The target is an Immunity protein 35 domain-containing protein from Kitasatospora, possibly a single domain of it.

Target sequence: MLSRSEAHDRAKEFLDQHYVNDPMTIVLQPELTAEHDWAWAVRFDSQEHLDTGDIFKAPFNRLLIVPKDGSPVHLAPTGFTMDQTAHYLGTGEHPGQQTEG

Starting minibinder sequence: SKIEKLLRQVAEALKAMGALSPELIEEIVEILRRALREAEGDPQTLAEKGREAIAAIRRKLRGESPETVEQVIEIVEKLFMYVKWPFIEANQ

Modelled complex:
């Protein structure tokens, strides 16, 4: 089972690759990491958004899901409602694709 | 208010495109203001009002180039995604 520290390492690896061609400076917000039974919910932002408050400098998605069993790191699905996201974090169960919010 | 702060940033982004009259920018901002106020506090309503707002904005932009339309829609989608995050954060 991945520790909090290992989850942050996995998150950084994913984000470095995911944003490799993006000029944003991606930073983890490790103080905001939340533990769930099966996964770590790791928060991140851009330094540019943090410095300026400019919403157009924020990453479109700012939540990573890091499964404790070492399954692939992935962004929180943008098509989930808030209730679907909470259910997914609580149980690991995909509710199926719904409308985007 | 928080809505007005977000709308000022959207207005500045639309102005920075250099392709829209001030009057058209204000019409777009007013469509967005109504959508955000009607959806306040309810993520499901936010999704519905966002889609309706995008459709209304596309109608206002019928005389504009496809490139202009897509840039406006990208800005508007960013706004609606940004507003969604406080609901996600509240579950942490």
């Amino acid at each position: 089972m991945l520790s909090r520290s290992e989850a942050h390492d996995r998150a950084k690896e994913f984000l470095d690759q995911h944003y490799v061609n993006d000029p944003m400076t991606i930073v983890l917000q490790p103080e905001l990491t939340a533990e769930h039974d099966w996964a770590w919910a790791v928060r991140f932002d851009s330094q540019e958004h943090l410095d300026t408050g400019d919403i157009f400098k924020a990453p479109f998605n700012r939540l990573l899901i890091v499964p404790k069993d070492g399954s692939p790191v992935h962004l929180a699905p943008t098509g989930f409602t808030m209730d679907q996201t909470a259910h997914y974090l609580g149980t690991g169960e995909h509710p199926g694709q719904q409308t985007e919010g | 208010s928080k809505i007005e702060k977000l709308l000022r940033q959207v207005a500045e982004a639309l102005k920075a495109m250099g392709a829209l009259s001030p009057e058209l920018i204000e019409e777009i901002v007013e469509i967005l203001r109504r959508a955000l106020r009607e959806a306040e506090g309810d993520p499901q309503t936010l999704a519905e009002k966002g889609r309706e707002a995008i459709a209304a904005i596309r109608r206002k932009l019928r005389g504009e180039s496809p490139e202009t339309v897509e840039q406006v829609i990208e800005i508007v989608e960013k706004l609606f995604m940004y507003v969604k995050w406080p609901f996600i954060e509240a579950n942490q």

All structures and binding effects described here are computational predictions, with no experimental measurements behind them.

## Candidate 1: I75Q

I75Q gives a large predicted loss against the starting design, which remains the reference. Ile75, in the binder's fourth helix, rests against the target's Phe56. The glutamine variant cannot be placed reliably on the target, so its contacts are unknown. A polar amide is probably a poor replacement for a branched hydrocarbon beside this aromatic ring.

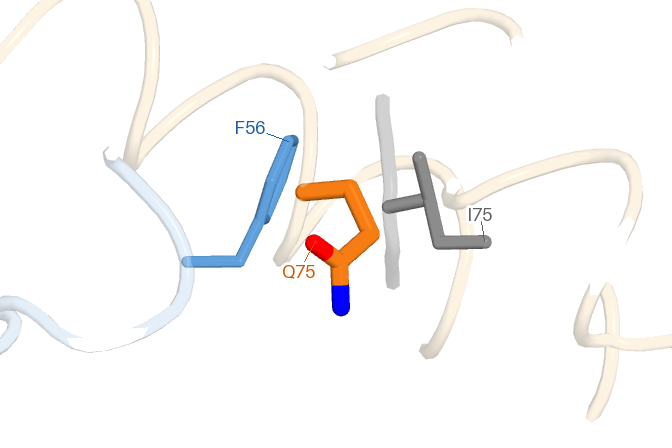
I75Q beside the target's Phe56, with the old side chain in gray, the new one in orange and target residues in blue. These views use one predicted model apiece and draw its polar contacts as dashes; some don't hold up in repeat predictions, and the text doesn't count them.

## Candidate 2: M81L

A predicted loss follows from M81L, and the reference stands. Met81, also in helix 4, lies against the target's Phe60 and Thr78. With leucine, no dependable binding arrangement emerges. Both residues are hydrophobic, so shape may be the issue: methionine is unbranched and flexible, whereas leucine is shorter and forked.

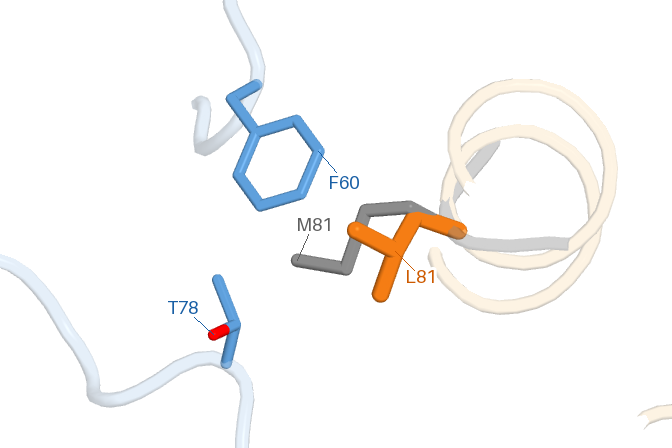
M81L with the target's Phe60 and Thr78.

## Candidate 3: A19T + A47E

Together, A19T + A47E produce a predicted gain and become the new reference. Binder position 19 sits in a loop and makes no lasting contact as either residue. In helix 3, Ala47 has no regular partner, but the longer Glu47 reaches the target's Thr81. Elsewhere, the binder's Val10 loses its contact with the target's Phe56. The added reach is a plausible source of the gain, although neither substitution is tested alone.

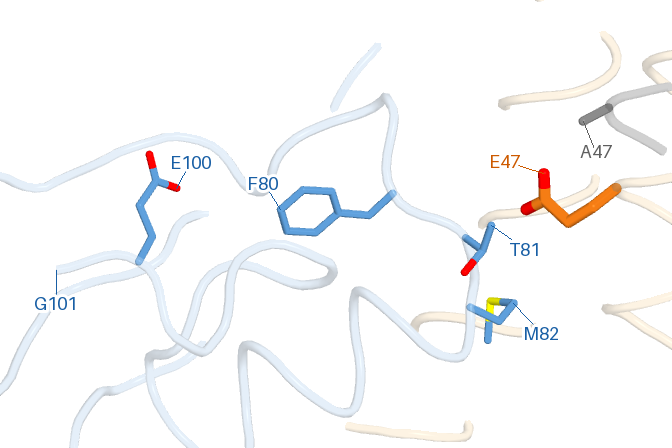
A47E with the target's Phe80, Thr81, Met82, Glu100 and Gly101.

## Candidate 4: Q9S + Y82E

Q9S + Y82E results in a predicted loss and is dropped. Gln9, in helix 1, hydrogen-bonds to the target backbone at Gly53 and Ile55, while the shorter serine only grazes the target's Phe56. Tyr82, in helix 4, hydrogen-bonds to the target's His49 and lies against His49, Ile55 and Ala58. Glutamate retains only Ile55 from this group and adds a salt bridge to the target's Arg62.

The binder's Leu6 also gains contact with Ile55, and its Lys78 bonds to the target backbone at Ile55 and Pro59. These additions apparently cannot make up for what the two substitutions remove.

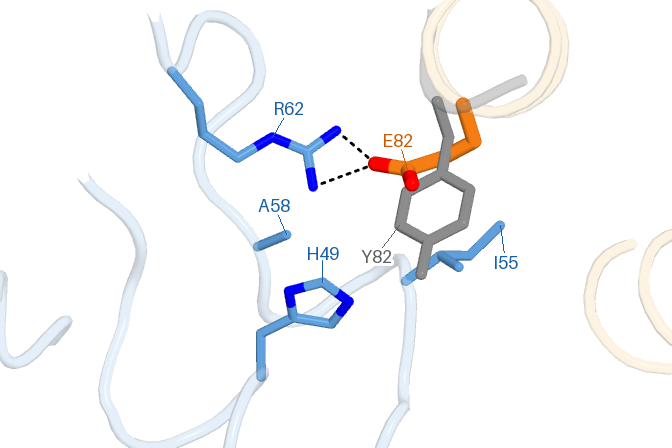
Y82E with the target's His49, Ile55, Ala58 and Arg62.

## Candidate 5: V10R + A13W

For V10R + A13W the predicted loss is large, so neither substitution is kept. Both positions lie in helix 1, where Val10 brushes the target's Ile55 and Phe56, and Ala13 sits against Phe56. The variant has no trustworthy placement. A long charged chain and a bulky ring may crowd a patch that suits small nonpolar residues, but their effects cannot be separated.

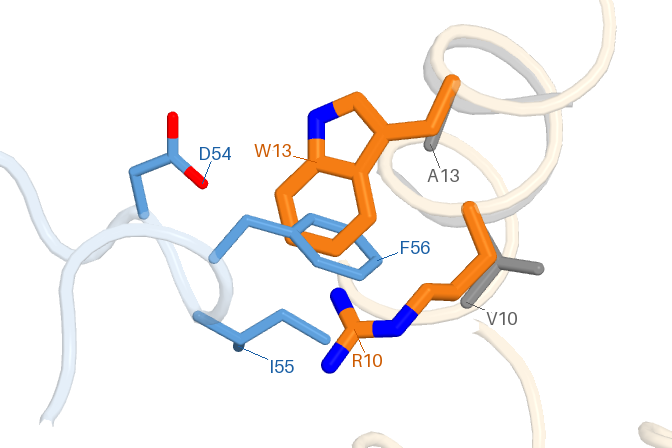
V10R + A13W laid onto the reference pose, beside the target's Asp54, Ile55 and Phe56.

## Candidate 6: K78H

K78H brings a predicted gain and is carried forward as the reference. Lys78, in helix 4, lies against the target's Phe56 and Phe60 and hydrogen-bonds to the backbone of Ala58. Histidine keeps both phenylalanine contacts and bonds to the backbone of Ile55 instead. In helix 1, Leu6 and Gln9 now meet the target's Ile55, and Val10 recovers Phe56. A compact ring that can also donate a hydrogen bond likely suits these aromatic surroundings and may let helix 1 settle closer.

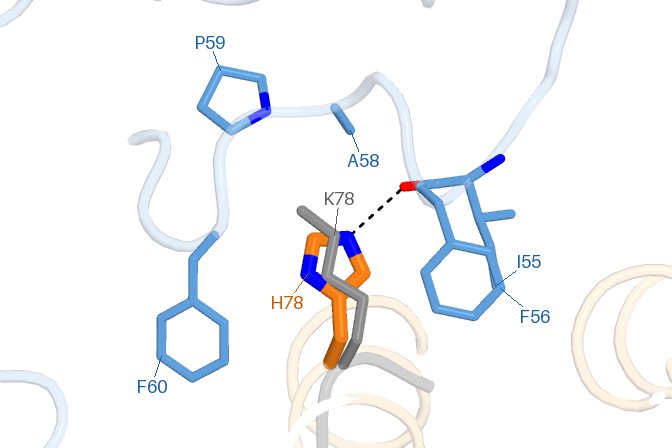
K78H with the target's Ile55, Phe56, Ala58, Pro59 and Phe60.

## Candidate 7: W85N + E89F

The reference survives W85N + E89F, which shows a predicted loss. Trp85, in helix 4, spreads across the target's Asn61, Arg62 and Leu63, whereas asparagine makes only glancing contact with Phe60 and Arg62. One turn along, Phe89 gives up the salt bridge from Glu89 to the target's Arg43, but touches Arg43, Arg62 and Leu63. The new ring seems not to compensate for the missing tryptophan surface and charge pair.

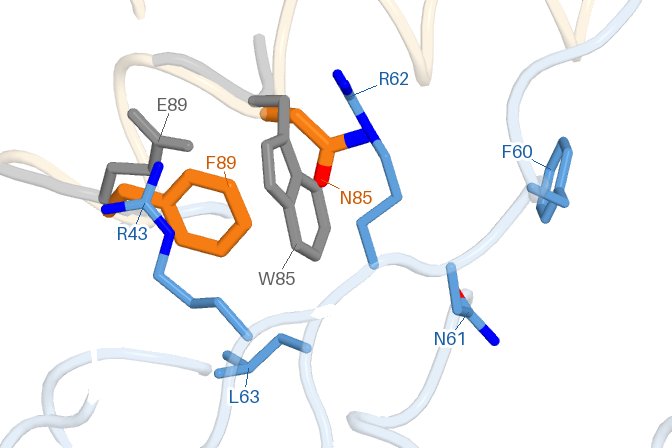
W85N + E89F with the target's Arg43, Phe60, Asn61, Arg62 and Leu63.

## Candidate 8: K84L + I88V

A large predicted loss rules out K84L + I88V. Both helix 4 positions touch the target's Met82 before and after the change. Leucine, however, cannot supply the hydrogen bond that Lys84 makes to the backbone of the target's Phe80, and valine offers less surface than Ile88. The binder's Gln9 also stops resting against the target's Ile55. The missing bond is a likely contributor, though the pair leaves its share uncertain.

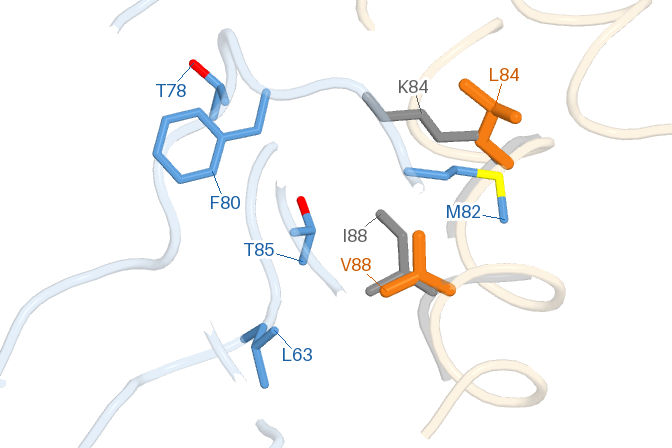
K84L + I88V with the target's Leu63, Thr78, Phe80, Met82 and Thr85.

## Candidate 9: Q44R + M81Q

Q44R + M81Q leaves predicted binding essentially unchanged and is not adopted. In helix 3, the hydrogen bond from Gln44 to the target's Asp83 becomes a salt bridge with arginine. Gln81 keeps methionine's contact with the target's Phe60 and adds a hydrogen bond to its backbone. Glutamine resembles methionine in length and flexibility, which may explain why it appears tolerated where leucine is not. The two substitutions could also offset each other.

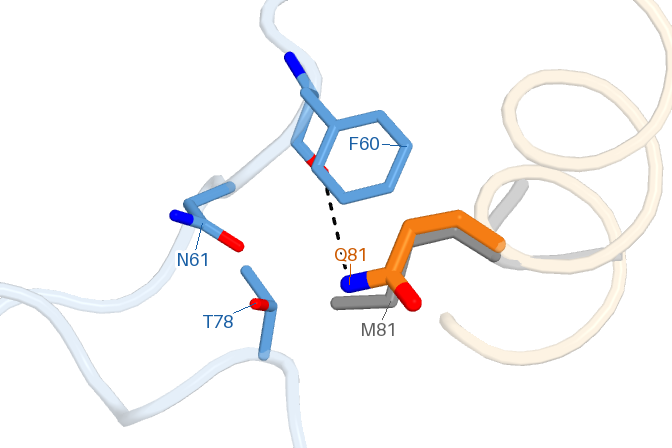
M81Q with the target's Phe60, Asn61 and Thr78.

## Candidate 10: P43K + E47A

With P43K + E47A, both in helix 3, there is a predicted loss, and the reference holds. Lys43 touches the target's Met82 just as proline does. Glu47 in this reference lies against the target's Thr81 and Met82 and hydrogen-bonds to the Met82 backbone, while alanine only skims Thr81. A new bond from the backbone of the binder's Tyr82 to the target's Arg62 does not offset the change. This supports a role for Glu47, although replacing the proline may also matter.

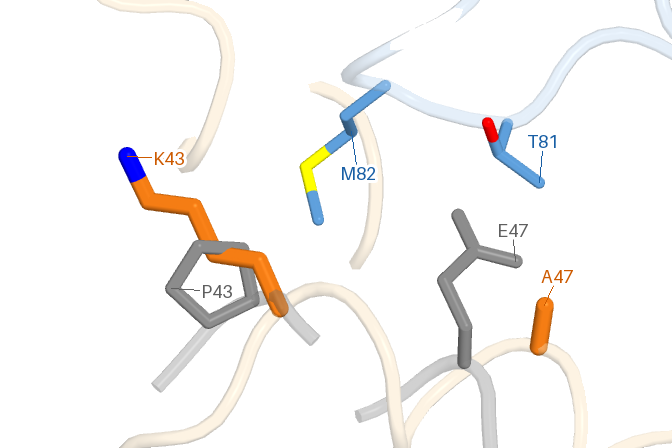
P43K + E47A with the target's Thr81 and Met82.

## Candidate 11: E89Q

Predicted binding stays about level with E89Q, so the reference keeps its glutamate. Near the end of helix 4, glutamine still lies against the target's Arg43 but cannot form the salt bridge. That charge pair therefore seems dispensable, which points toward W85N or the added phenylalanine as the cause of the loss in candidate 7.

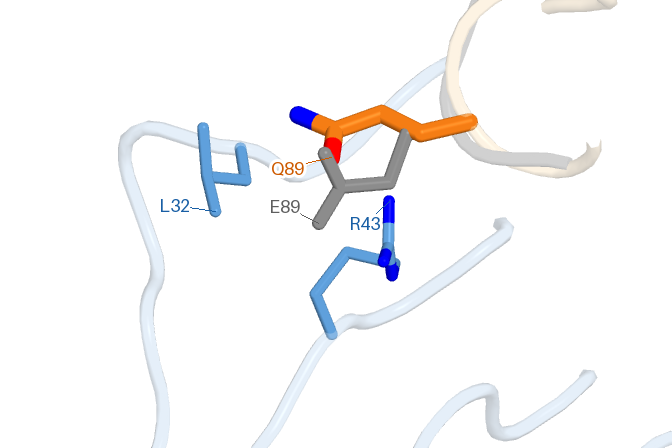
E89Q with the target's Leu32 and Arg43.

## Candidate 12: Y82V + N91Q

Y82V + N91Q is set aside after a large predicted loss. The variant finds no convincing position on the target. Asn91, at the end of helix 4, has no persistent target contact, so suspicion falls on Y82V. Valine lacks both the hydroxyl that bonds to the target's His49 and the ring that spans His49, Ile55 and Ala58.

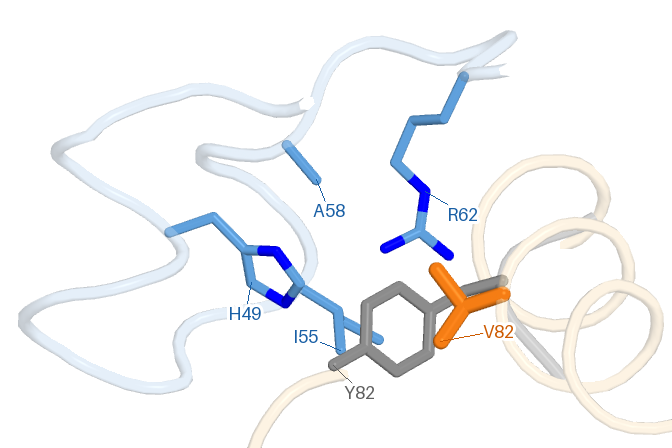
Y82V with the target's His49, Ile55, Ala58 and Arg62.

## Candidate 13: Q9L

On its own, Q9L causes a predicted loss and is discarded. The amide of Gln9 bonds to the target backbone at Gly53 and Ile55, and its side chain rests against Ile55. Leucine cannot make those bonds and only lightly contacts Gly53, Ile55 and Phe56. Taken with the serine in candidate 4, this suggests that the position needs both length and a polar tip.

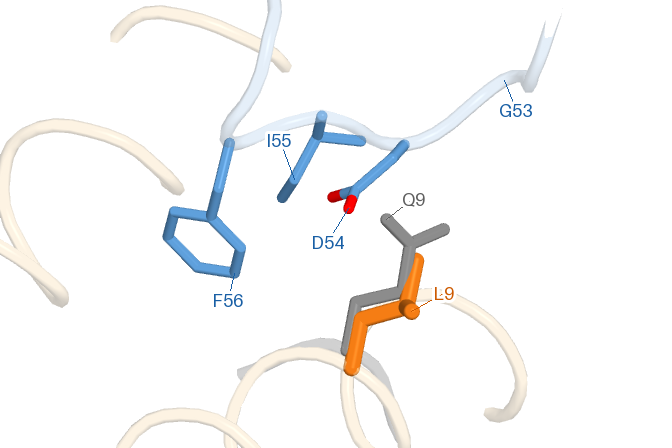
Q9L with the target's Gly53, Asp54, Ile55 and Phe56.

## Candidate 14: M81D

The outcome of M81D is a large predicted loss, leaving the reference in place. Aspartate still touches the target's Phe60, but the binder's His78 loses that ring, and its Lys84 no longer bonds to the backbone of the target's Phe80. A short, charged side chain is probably costly to bury here and may unsettle its neighbors. Across the residues tried at position 81, a long unbranched chain seems to matter more than strict hydrophobicity.

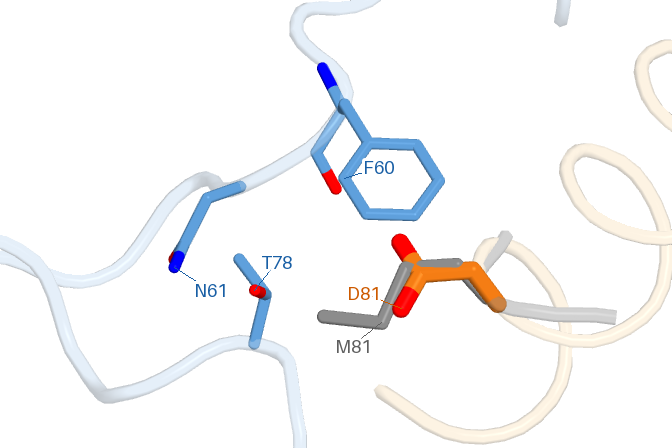
M81D with the target's Phe60, Asn61 and Thr78.

## Candidate 15: Y82L

Y82L carries a large predicted loss and goes no further. As with valine, the complex cannot be modelled with confidence, and here no second substitution clouds the result. Hydrophobic bulk alone is apparently insufficient. Leucine, valine and glutamate all lack the combination of a flat ring and a hydroxyl with which tyrosine engages the target's His49, Ile55 and Ala58.

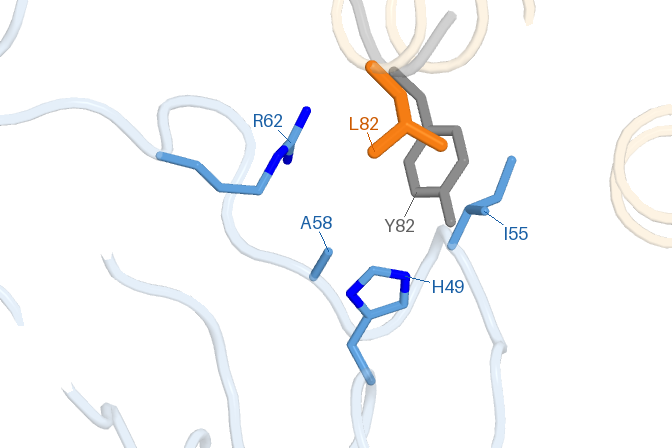
Y82L with the target's His49, Ile55, Ala58 and Arg62.

## Candidate 16: Q71R + P86E

Q71R + P86E yields a large predicted gain and takes over as the reference. Both positions are in helix 4, and position 71 stays clear of the target with either residue. Pro86 has no regular partner, whereas Glu86 forms a salt bridge with the target's Arg62. Nearby, the binder's Trp85 gains a bond from its backbone to the target's Arg43 and a contact with Ala76, while the binder's Ile88 reaches the target's Thr85.

Proline interrupts a helix's backbone hydrogen bonding, so its removal may help this segment seat itself as well as adding a charge pair. A contribution from Arg71 cannot be excluded.

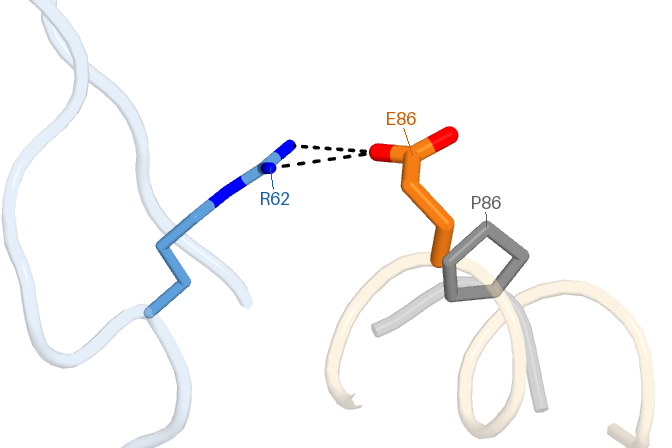
P86E with the target's Arg62.

## Candidate 17: H78K + E86D

Against the new reference, H78K + E86D registers a predicted loss and is not retained. Lysine keeps the target's Phe56 and Phe60 but moves the hydrogen bond from the Ile55 backbone back to Ala58. The shorter Asp86 preserves the salt bridge with the target's Arg62, which also gains contact with the binder's Tyr82 and a bond to its backbone. Given candidate 6, giving up histidine is the likelier cause, though aspartate's weaker preference for helices could contribute.

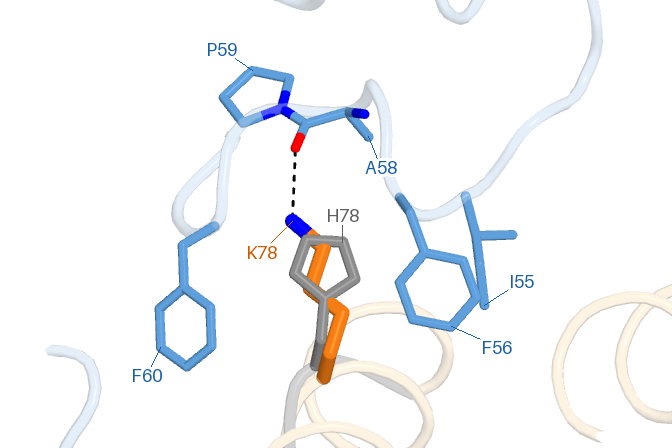
H78K with the target's Ile55, Phe56, Ala58, Pro59 and Phe60.

## Candidate 18: R51Q + F87Y

Neither a predicted gain nor a loss is evident for R51Q + F87Y, and the reference is unchanged. Position 51, in helix 3, has no sustained contact with either side chain. In helix 4, Tyr87 lies against the target's Met82 as phenylalanine does. The ring appears to provide the contact, with the added hydroxyl finding no partner on the target.

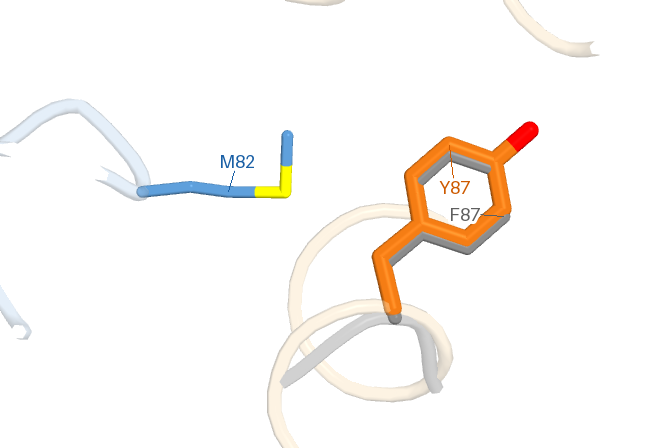
F87Y with the target's Met82.

## Final design and what the target favors

The best design is candidate 16, which carries A19T + A47E + Q71R + K78H + P86E. It shows a large predicted gain over the start, and its interface is modelled with confidence.

Final sequence: SKIEKLLRQVAEALKAMGTLSPELIEEIVEILRRALREAEGDPQTLEEKGREAIAAIRRKLRGESPETVERVIEIVEHLFMYVKWEFIEANQ

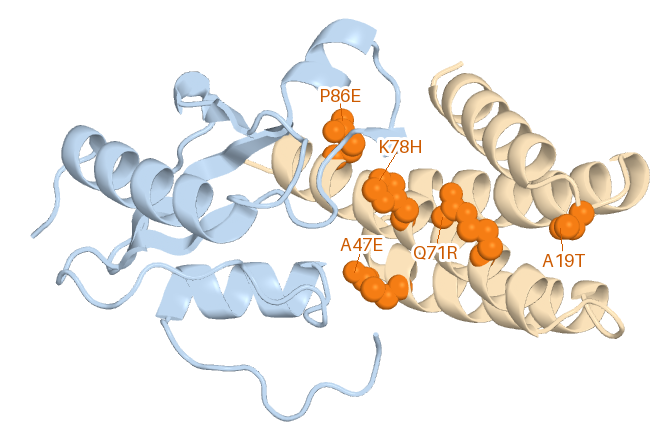
The final complex, with the target in pale blue, the binder in pale orange and the side chains that differ from the start as orange spheres.

The predictions favor an interface carried mainly by helix 4, supported by helices 1 and 3. Around the target's Ile55, Phe56 and Phe60, they favor a nonpolar Ile75, histidine at binder position 78 and a long unbranched residue at 81, with Val10 and Ala13 probably best kept small. Tyr82 supplies a ring and a hydroxyl for the target's His49, and Gln9 reaches the target backbone with its amide.

On paired substitutions, which give less certain evidence, the predictions also favor Trp85 across the target's Asn61 to Leu63 and glutamate at binder position 86 facing Arg62. Around the target's Phe80 to Met82, they favor the binder's hydrogen-bonding Glu47 and Lys84 alongside the nonpolar Ile88. Binder positions 87 and 89 appear to accept conservative changes.

The changes to avoid, on these predictions, are glutamine at 75, leucine or aspartate at 81, and loss of the tyrosine at 82. Crowding the target's Phe56, or trading side chains that bond to the target backbone for purely hydrophobic ones, also looks unfavorable.